Engineer: The target is a bacterial 8-oxo-dGTP diphosphatase: MKTILVTAGVIIEKKKILVAQRMEGAPRGLLWEFPGGKVKEGEDPREALRRELKEELDVDVEVGKILEVIFHPYPEYPILLLTYHCRIIKGIPKPIDCHDLRWVSLEELNELAMPPADEPIRKLLGSFF

The starting minibinder, our first parent sequence, is: MSKEERVKKEYEKLSPDGQKGFDAVLEIAKKYPDKNIDLELMVKLARFDPDAALLAVKKILNQ

In silico complex, binder last:
Amino acid sequence: MKTILVTAGVIIEKKKILVAQRMEGAPRGLLWEFPGGKVKEGEDPREALRRELKEELDVDVEVGKILEVIFHPYPEYPILLLTYHCRIIKGIPKPIDCHDLRWVSLEELNELAMPPADEPIRKLLGSFF
Amino acid sequence: MSKEERVKKEYEKLSPDGQKGFDAVLEIAKKYPDKNIDLELMVKLARFDPDAALLAVKKILNQ
Repeated sequence: MKTILVTAGVIIEKKKILVAQRMEGAPRGLLWEFPGGKVKEGEDPREALRRELKEELDVDVEVGKILEVIFHPYPEYPILLLTYHCRIIKGIPKPIDCHDLRWVSLEELNELAMPPADEPIRKLLGSFF
Repeated sequence: MSKEERVKKEYEKLSPDGQKGFDAVLEIAKKYPDKNIDLELMVKLARFDPDAALLAVKKILNQ
């Protein structure tokens, strides 16, 4: 049972947070999450996050410091979720590889259905606002 | 090659800051041998982000 390394980016603009909705057919489908993806073998997690956000949203980002790490034992495999500050430096986010994409206020974020691994990030962001 | 040998090889490639970070991870992991901390994952993470590796081991142990 191998732990899967996953990255996610917290992108905040004008007090709104970018969240992506998972595809309907995926595990935890249609739940809202912080955008990102799996880290490839031997890949720098920050480079993985840049690559994933370009692929999924068509944006170039600057990846900042680590914000939070979550270990979550999902039934299919445990994940170690590395969450970073990100800032968009080029492009406008588009939902290329997700069901939907939203900029949400903290109040709206607290009302969204999110995967268990993302819940600690939501709590952390409460202290930013 | 065994997991222990792979970890040693990765450790030798680390910068001084990476080694310092992994040493801290290892000291924490030794206190909880029954938790089976994946040291190969930790040393590979410490290569790129020692702070993330240290935070990761703490989060795994709080499960």

Where do they meet?

Analyst: The binder's third and fourth helices cover the target's strand residues L5, V69, F71, L80 and L82, and reach its E41 to R46 stretch. All structures and binding changes here are computed, not measured.

Engineer: The first round pairs F48->L with I60->H. Binder F48 lies against target G42 through P45, and I60 against target F71 and L80. Is the variant predicted to bind more tightly than the parent sequence?

Analyst: No, far less tightly. L48 retains target E43 and P45 and gains a backbone hydrogen bond to R46, while H60 has no lasting contact. Reduced nonpolar coverage at either position could be responsible.

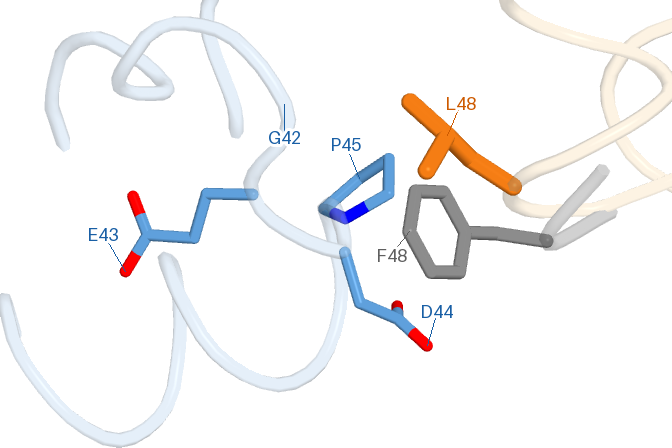
F48->L beside target G42 to P45, with the old side chain gray, the new one orange and target residues blue. In every panel, a dashed line is a polar contact in that particular model; the text goes by what most predictions agree on, which may be fewer bonds.

Engineer: Next are L45->M and Q63->W, at residues touching target L82 and F71 respectively. Do they enhance predicted binding?

Analyst: No, they reduce it. M45 spreads across target L5, L80 and L82, but W63 leaves F71. That loss, or the cost of ordering a flexible methionine, may outweigh the extra packing.

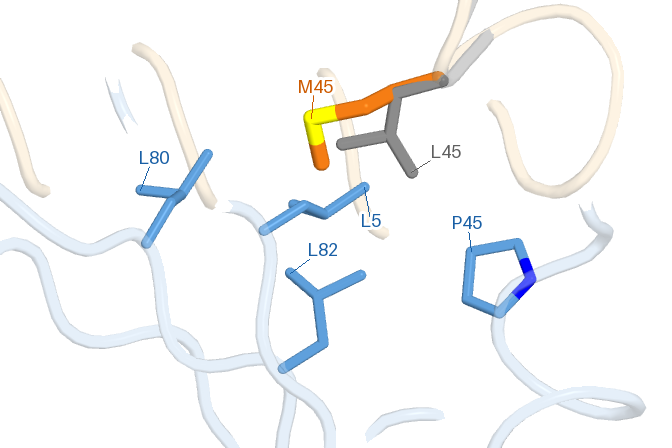
L45->M near target L5, P45, L80 and L82.

Engineer: Would F48->T with Q63->R, changing the contacts with target G42 to P45 and F71, make a stronger predicted partner?

Analyst: No, a much weaker one, with no reliable bound arrangement. Threonine may be too small to replace the ring, though R63 could also contribute.

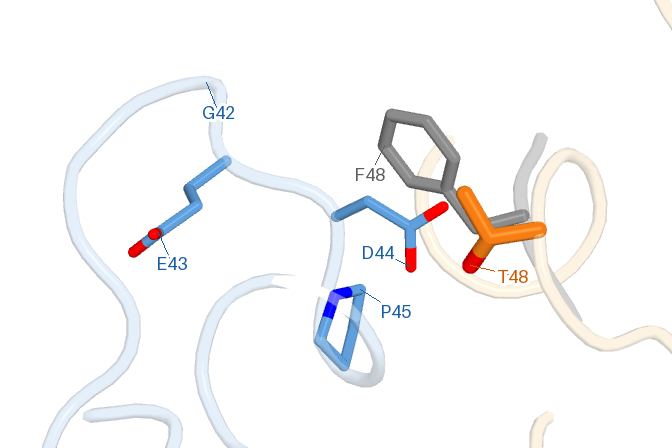
F48->T beside target G42 to P45.

Engineer: Binder K44 forms a salt bridge with target E41, and F48 covers the stretch just beyond. Should K44->R with F48->N bind more tightly?

Analyst: No, predicted binding is far weaker, and the binder's placement is uncertain. Arginine preserves the charge, so I suspect the small, polar asparagine more.

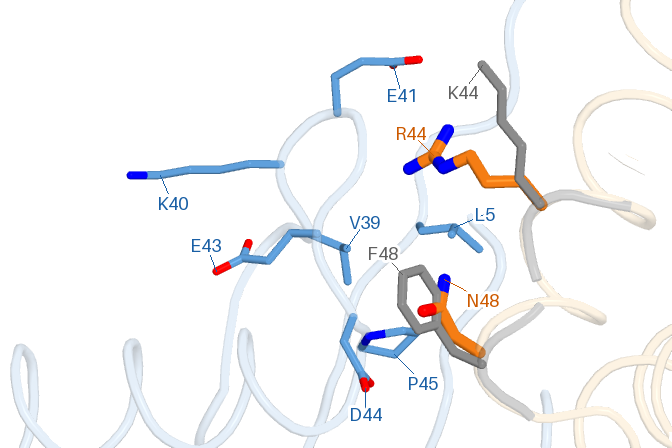
K44->R and F48->N near target E41, E43, D44 and P45.

Engineer: Binder A52 touches target I66, and I60 touches target F71 and L80. Do A52->L and I60->V enhance binding?

Analyst: No, it is predicted to be about unaltered. L52 contacts target L82 instead, V60 keeps only F71, and binder D49 loses its hydrogen bond to target Y84. Gains and losses may cancel.

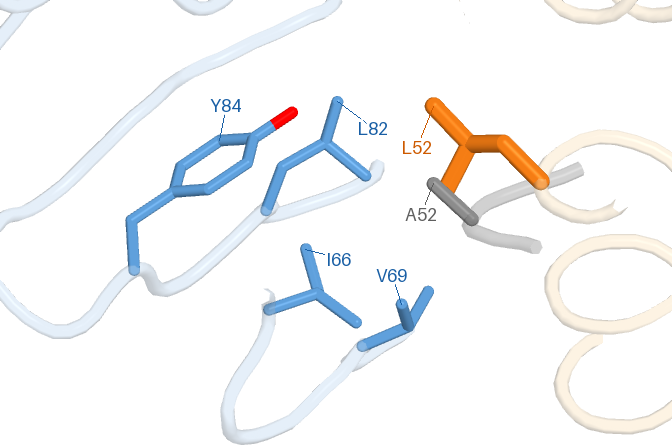
A52->L among target I66, V69, L82 and Y84.

Engineer: Binder L41 rests on target T3 and L5, and F48 on G42 to P45. Does the target get a stronger partner from L41->H with F48->W?

Analyst: No, a much weaker one in the prediction. H41 touches target L5 and hydrogen-bonds to the T3 backbone, and W48 keeps the old ring's contacts. However, binder D49 loses its salt bridge to target R46, and I60 leaves target F71 and L80. The bulkier ring may shift the binder.

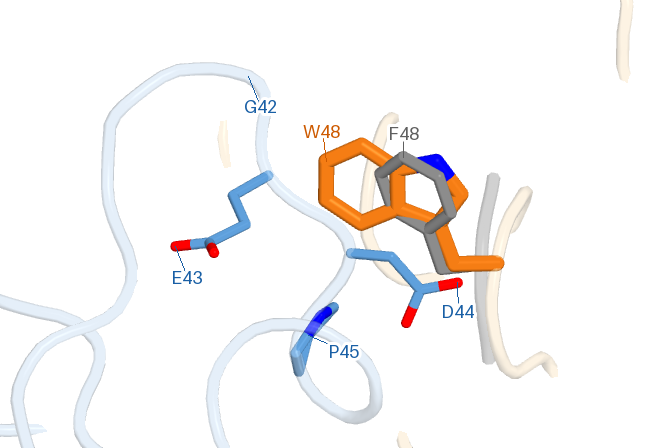
F48->W beside target G42 to P45.

Engineer: What about F48->I over target G42 to P45, with I60->L over target F71 and L80? Is the modelled binding tighter?

Analyst: No, far weaker, and no dependable complex emerges. Both positions stay hydrophobic, which suggests that shape matters too.

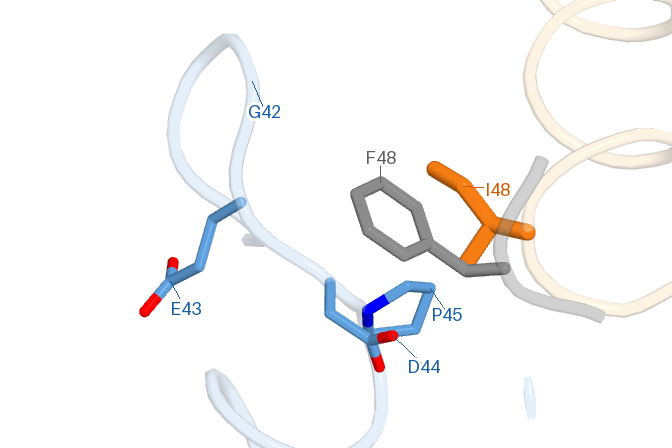
F48->I beside target G42 to P45.

Engineer: Binder D51 has no consistent contact, while L55 touches target E68 and V69. Do D51->E and L55->M enhance predicted binding?

Analyst: Yes, and this variant becomes the parent sequence. Both new residues reach target I66, and M55 keeps E68 and V69, although binder I60 loses target L80. Longer side chains plausibly cover I66 better, but neither mutation can take the credit alone.

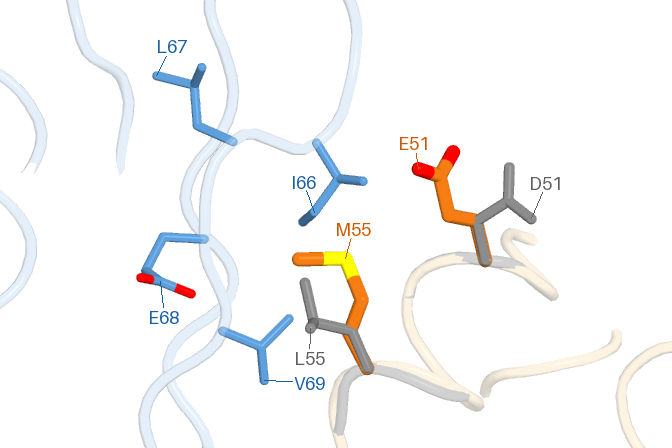
D51->E and L55->M along target I66 to V69.

Engineer: Binder L45 touches target L82, and F48 now adds a backbone hydrogen bond to target R46 to its usual packing. Would L45->N with F48->W make a stronger partner?

Analyst: No, the prediction is much weaker, without a trustworthy binding position. Asparagine probably suits the leucine surface poorly, and tryptophan may again be too bulky.

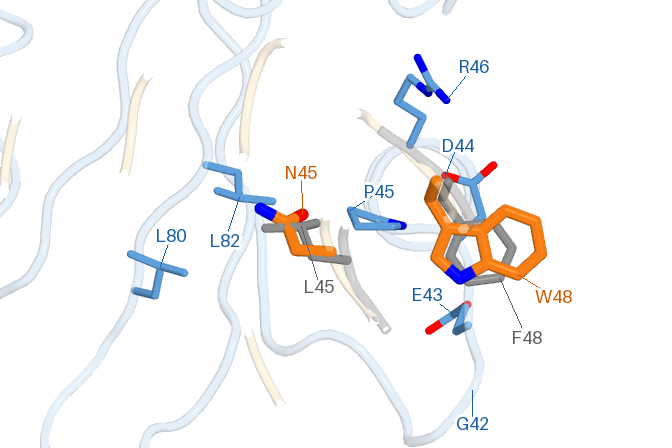
L45->N and F48->W near target G42 to R46, L80 and L82.

Engineer: Binder D49 pairs with target R46 and hydrogen-bonds to Y84, while A52 touches target I66. Does D49->E with A52->P bind more tightly?

Analyst: No, far less tightly, as modelled. E49 keeps the salt bridge but loses target Y84, and P52 contacts target I66 and L82. Proline may strain the fourth helix, or glutamate may be too long for aspartate's geometry.

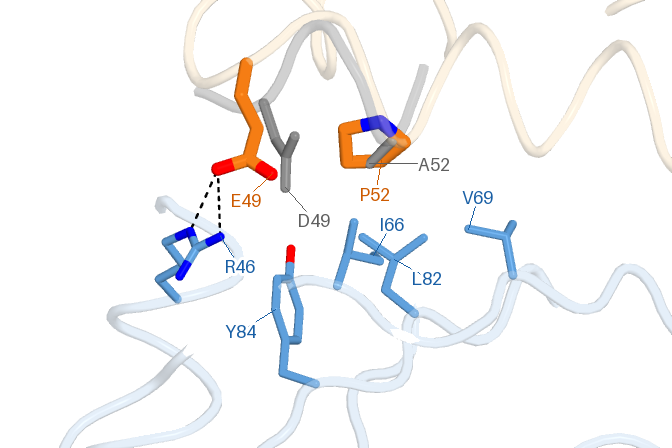
D49->E and A52->P near target R46, I66, L82 and Y84.

Engineer: Do F48->L and D49->N, at the residues holding target G42 to R46 and Y84, enhance binding?

Analyst: No, predicted binding drops sharply, and the docking is unresolved. Losing both the ring and the charge facing target R46 probably undermines this end of the interface.

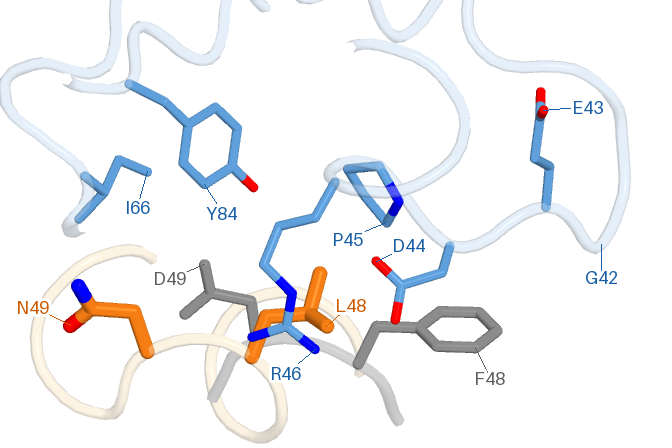
F48->L and D49->N near target G42 to R46 and Y84.

Engineer: Binder A52 touches target I66, and Q63 touches target F71. Is A52->I with Q63->F a stronger predicted partner?

Analyst: No, a roughly equivalent one. I52 adds target L82 and Y84, and F63 adds target P73. Yet binder L45 moves from target L82 to L5, and D49 loses its bond to target Y84. Bulk at 52 seems to displace its neighbors' contacts.

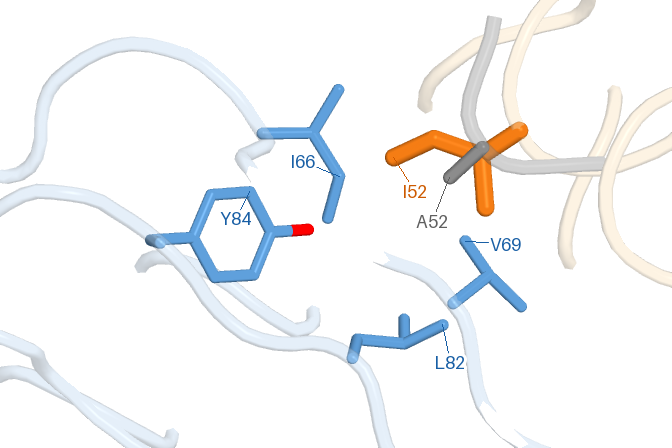
A52->I among target I66, V69, L82 and Y84.

Engineer: Binder K44 pairs with target E41, and M55 spans target I66, E68 and V69. Should K44->H with M55->K bind more tightly?

Analyst: No, about as tightly in the prediction. H44 trades the salt bridge for contact with target G42 and a hydrogen bond to the E43 backbone. K55 keeps only target V69, and binder E51 leaves target I66. New packing by binder L41 on target L5 and L80 may compensate.

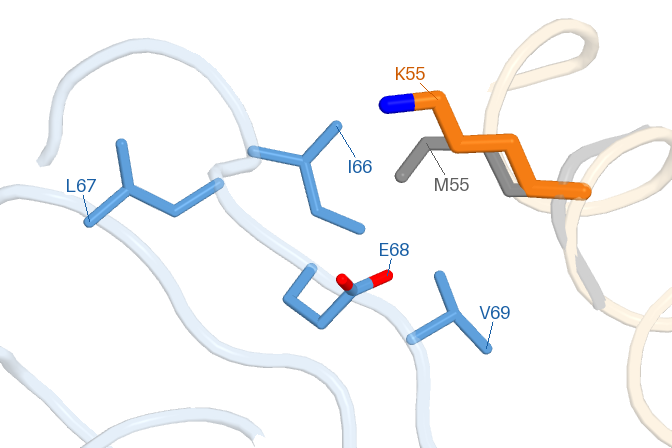
M55->K along target I66 to V69.

Engineer: Do F48->H, over target G42 to R46, and M55->V, over target I66, E68 and V69, enhance predicted binding?

Analyst: No, they greatly reduce it. H48 keeps target E43 to P45, and V55 only V69. Since K55 is tolerated with similarly reduced contact, the smaller, more polar ring at 48 is the likelier cause.

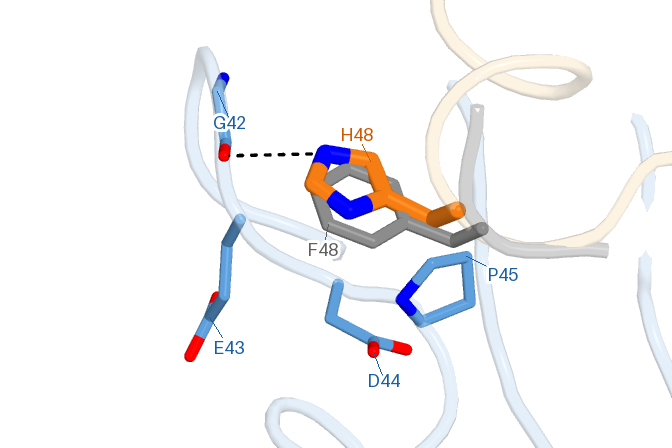
F48->H beside target G42 to P45.

Engineer: In the parent sequence, L41 touches target T3 and A56 touches target L80. Would L41->Q with A56->G give a stronger partner?

Analyst: Yes, a stronger predicted partner, so both mutations are carried forward. Q41 hydrogen-bonds to the target's T3 backbone and contacts L5, while G56 only grazes target V69 and L80. Binder L45 gains target P45, I60 regains target L80, and K59 swaps packing on target V69 for a hydrogen bond to its backbone. Glycine may let the helix settle closer. H41 makes the same contacts as Q41 in a much poorer variant, so those alone don't explain the gain.

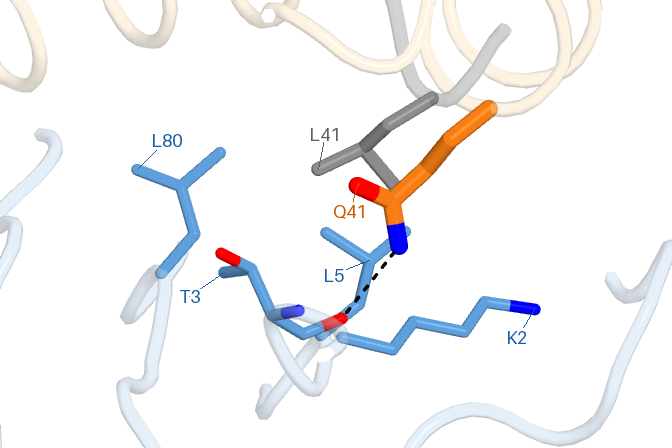
L41->Q near target K2, T3, L5 and L80.

Engineer: Binder F48 now covers target E43 to P45, and E51 touches target I66. Does F48->L with E51->W bind more tightly?

Analyst: No, predicted binding is far weaker, with no convincing placement. Losing phenylalanine is again a plausible cause, although tryptophan could also crowd target I66.

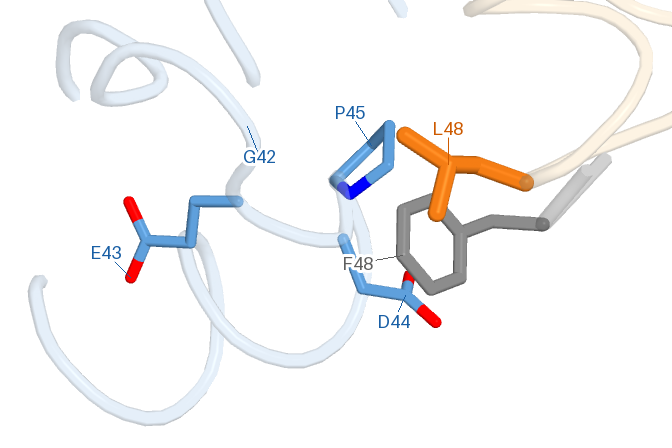
F48->L beside target G42 to P45.

Engineer: Which design comes out best overall?

Analyst: The one carrying L41->Q, D51->E, L55->M and A56->G, which has a confidently modelled interface and better predicted binding than the start: MSKEERVKKEYEKLSPDGQKGFDAVLEIAKKYPDKNIDLEQMVKLARFDPEAALMGVKKILNQ

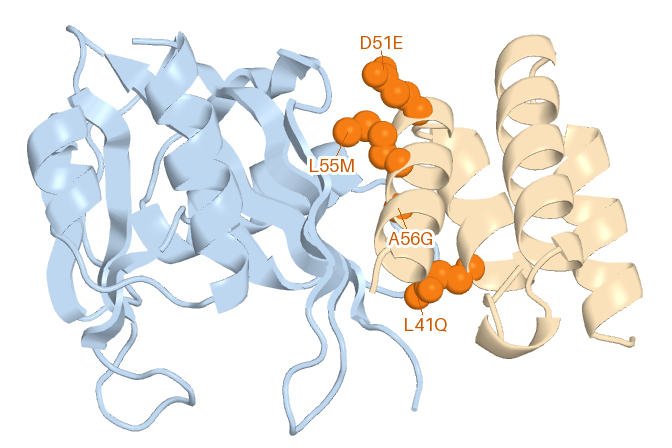
The final complex, with the target pale blue, the binder pale orange and side chains that differ from the start as orange spheres.

Engineer: What does this target want from a binder?

Analyst: The predictions favor phenylalanine at binder position 48, against target E43 to P45. Every variant replacing it fares far worse, though each carries a second mutation. Beside it, they favor aspartate at 49 for target R46 and Y84, leucine at 45 for target P45 and L82, and isoleucine at 60 for target F71 and L80.

They also favor two pairs: glutamate at 51 with methionine at 55, reaching target I66, and glutamine at 41, near the target's T3 backbone, with glycine at 56. Binder K44 and K59 supply salt bridges to target E41 and E68, though the first appears replaceable.

Larger aliphatic side chains at 52 and phenylalanine at 63 bring no net gain in the pairs tried. On this paired evidence, the changes to avoid are replacing F48, altering D49, putting proline at 52, and placing polar side chains at 45 or 60.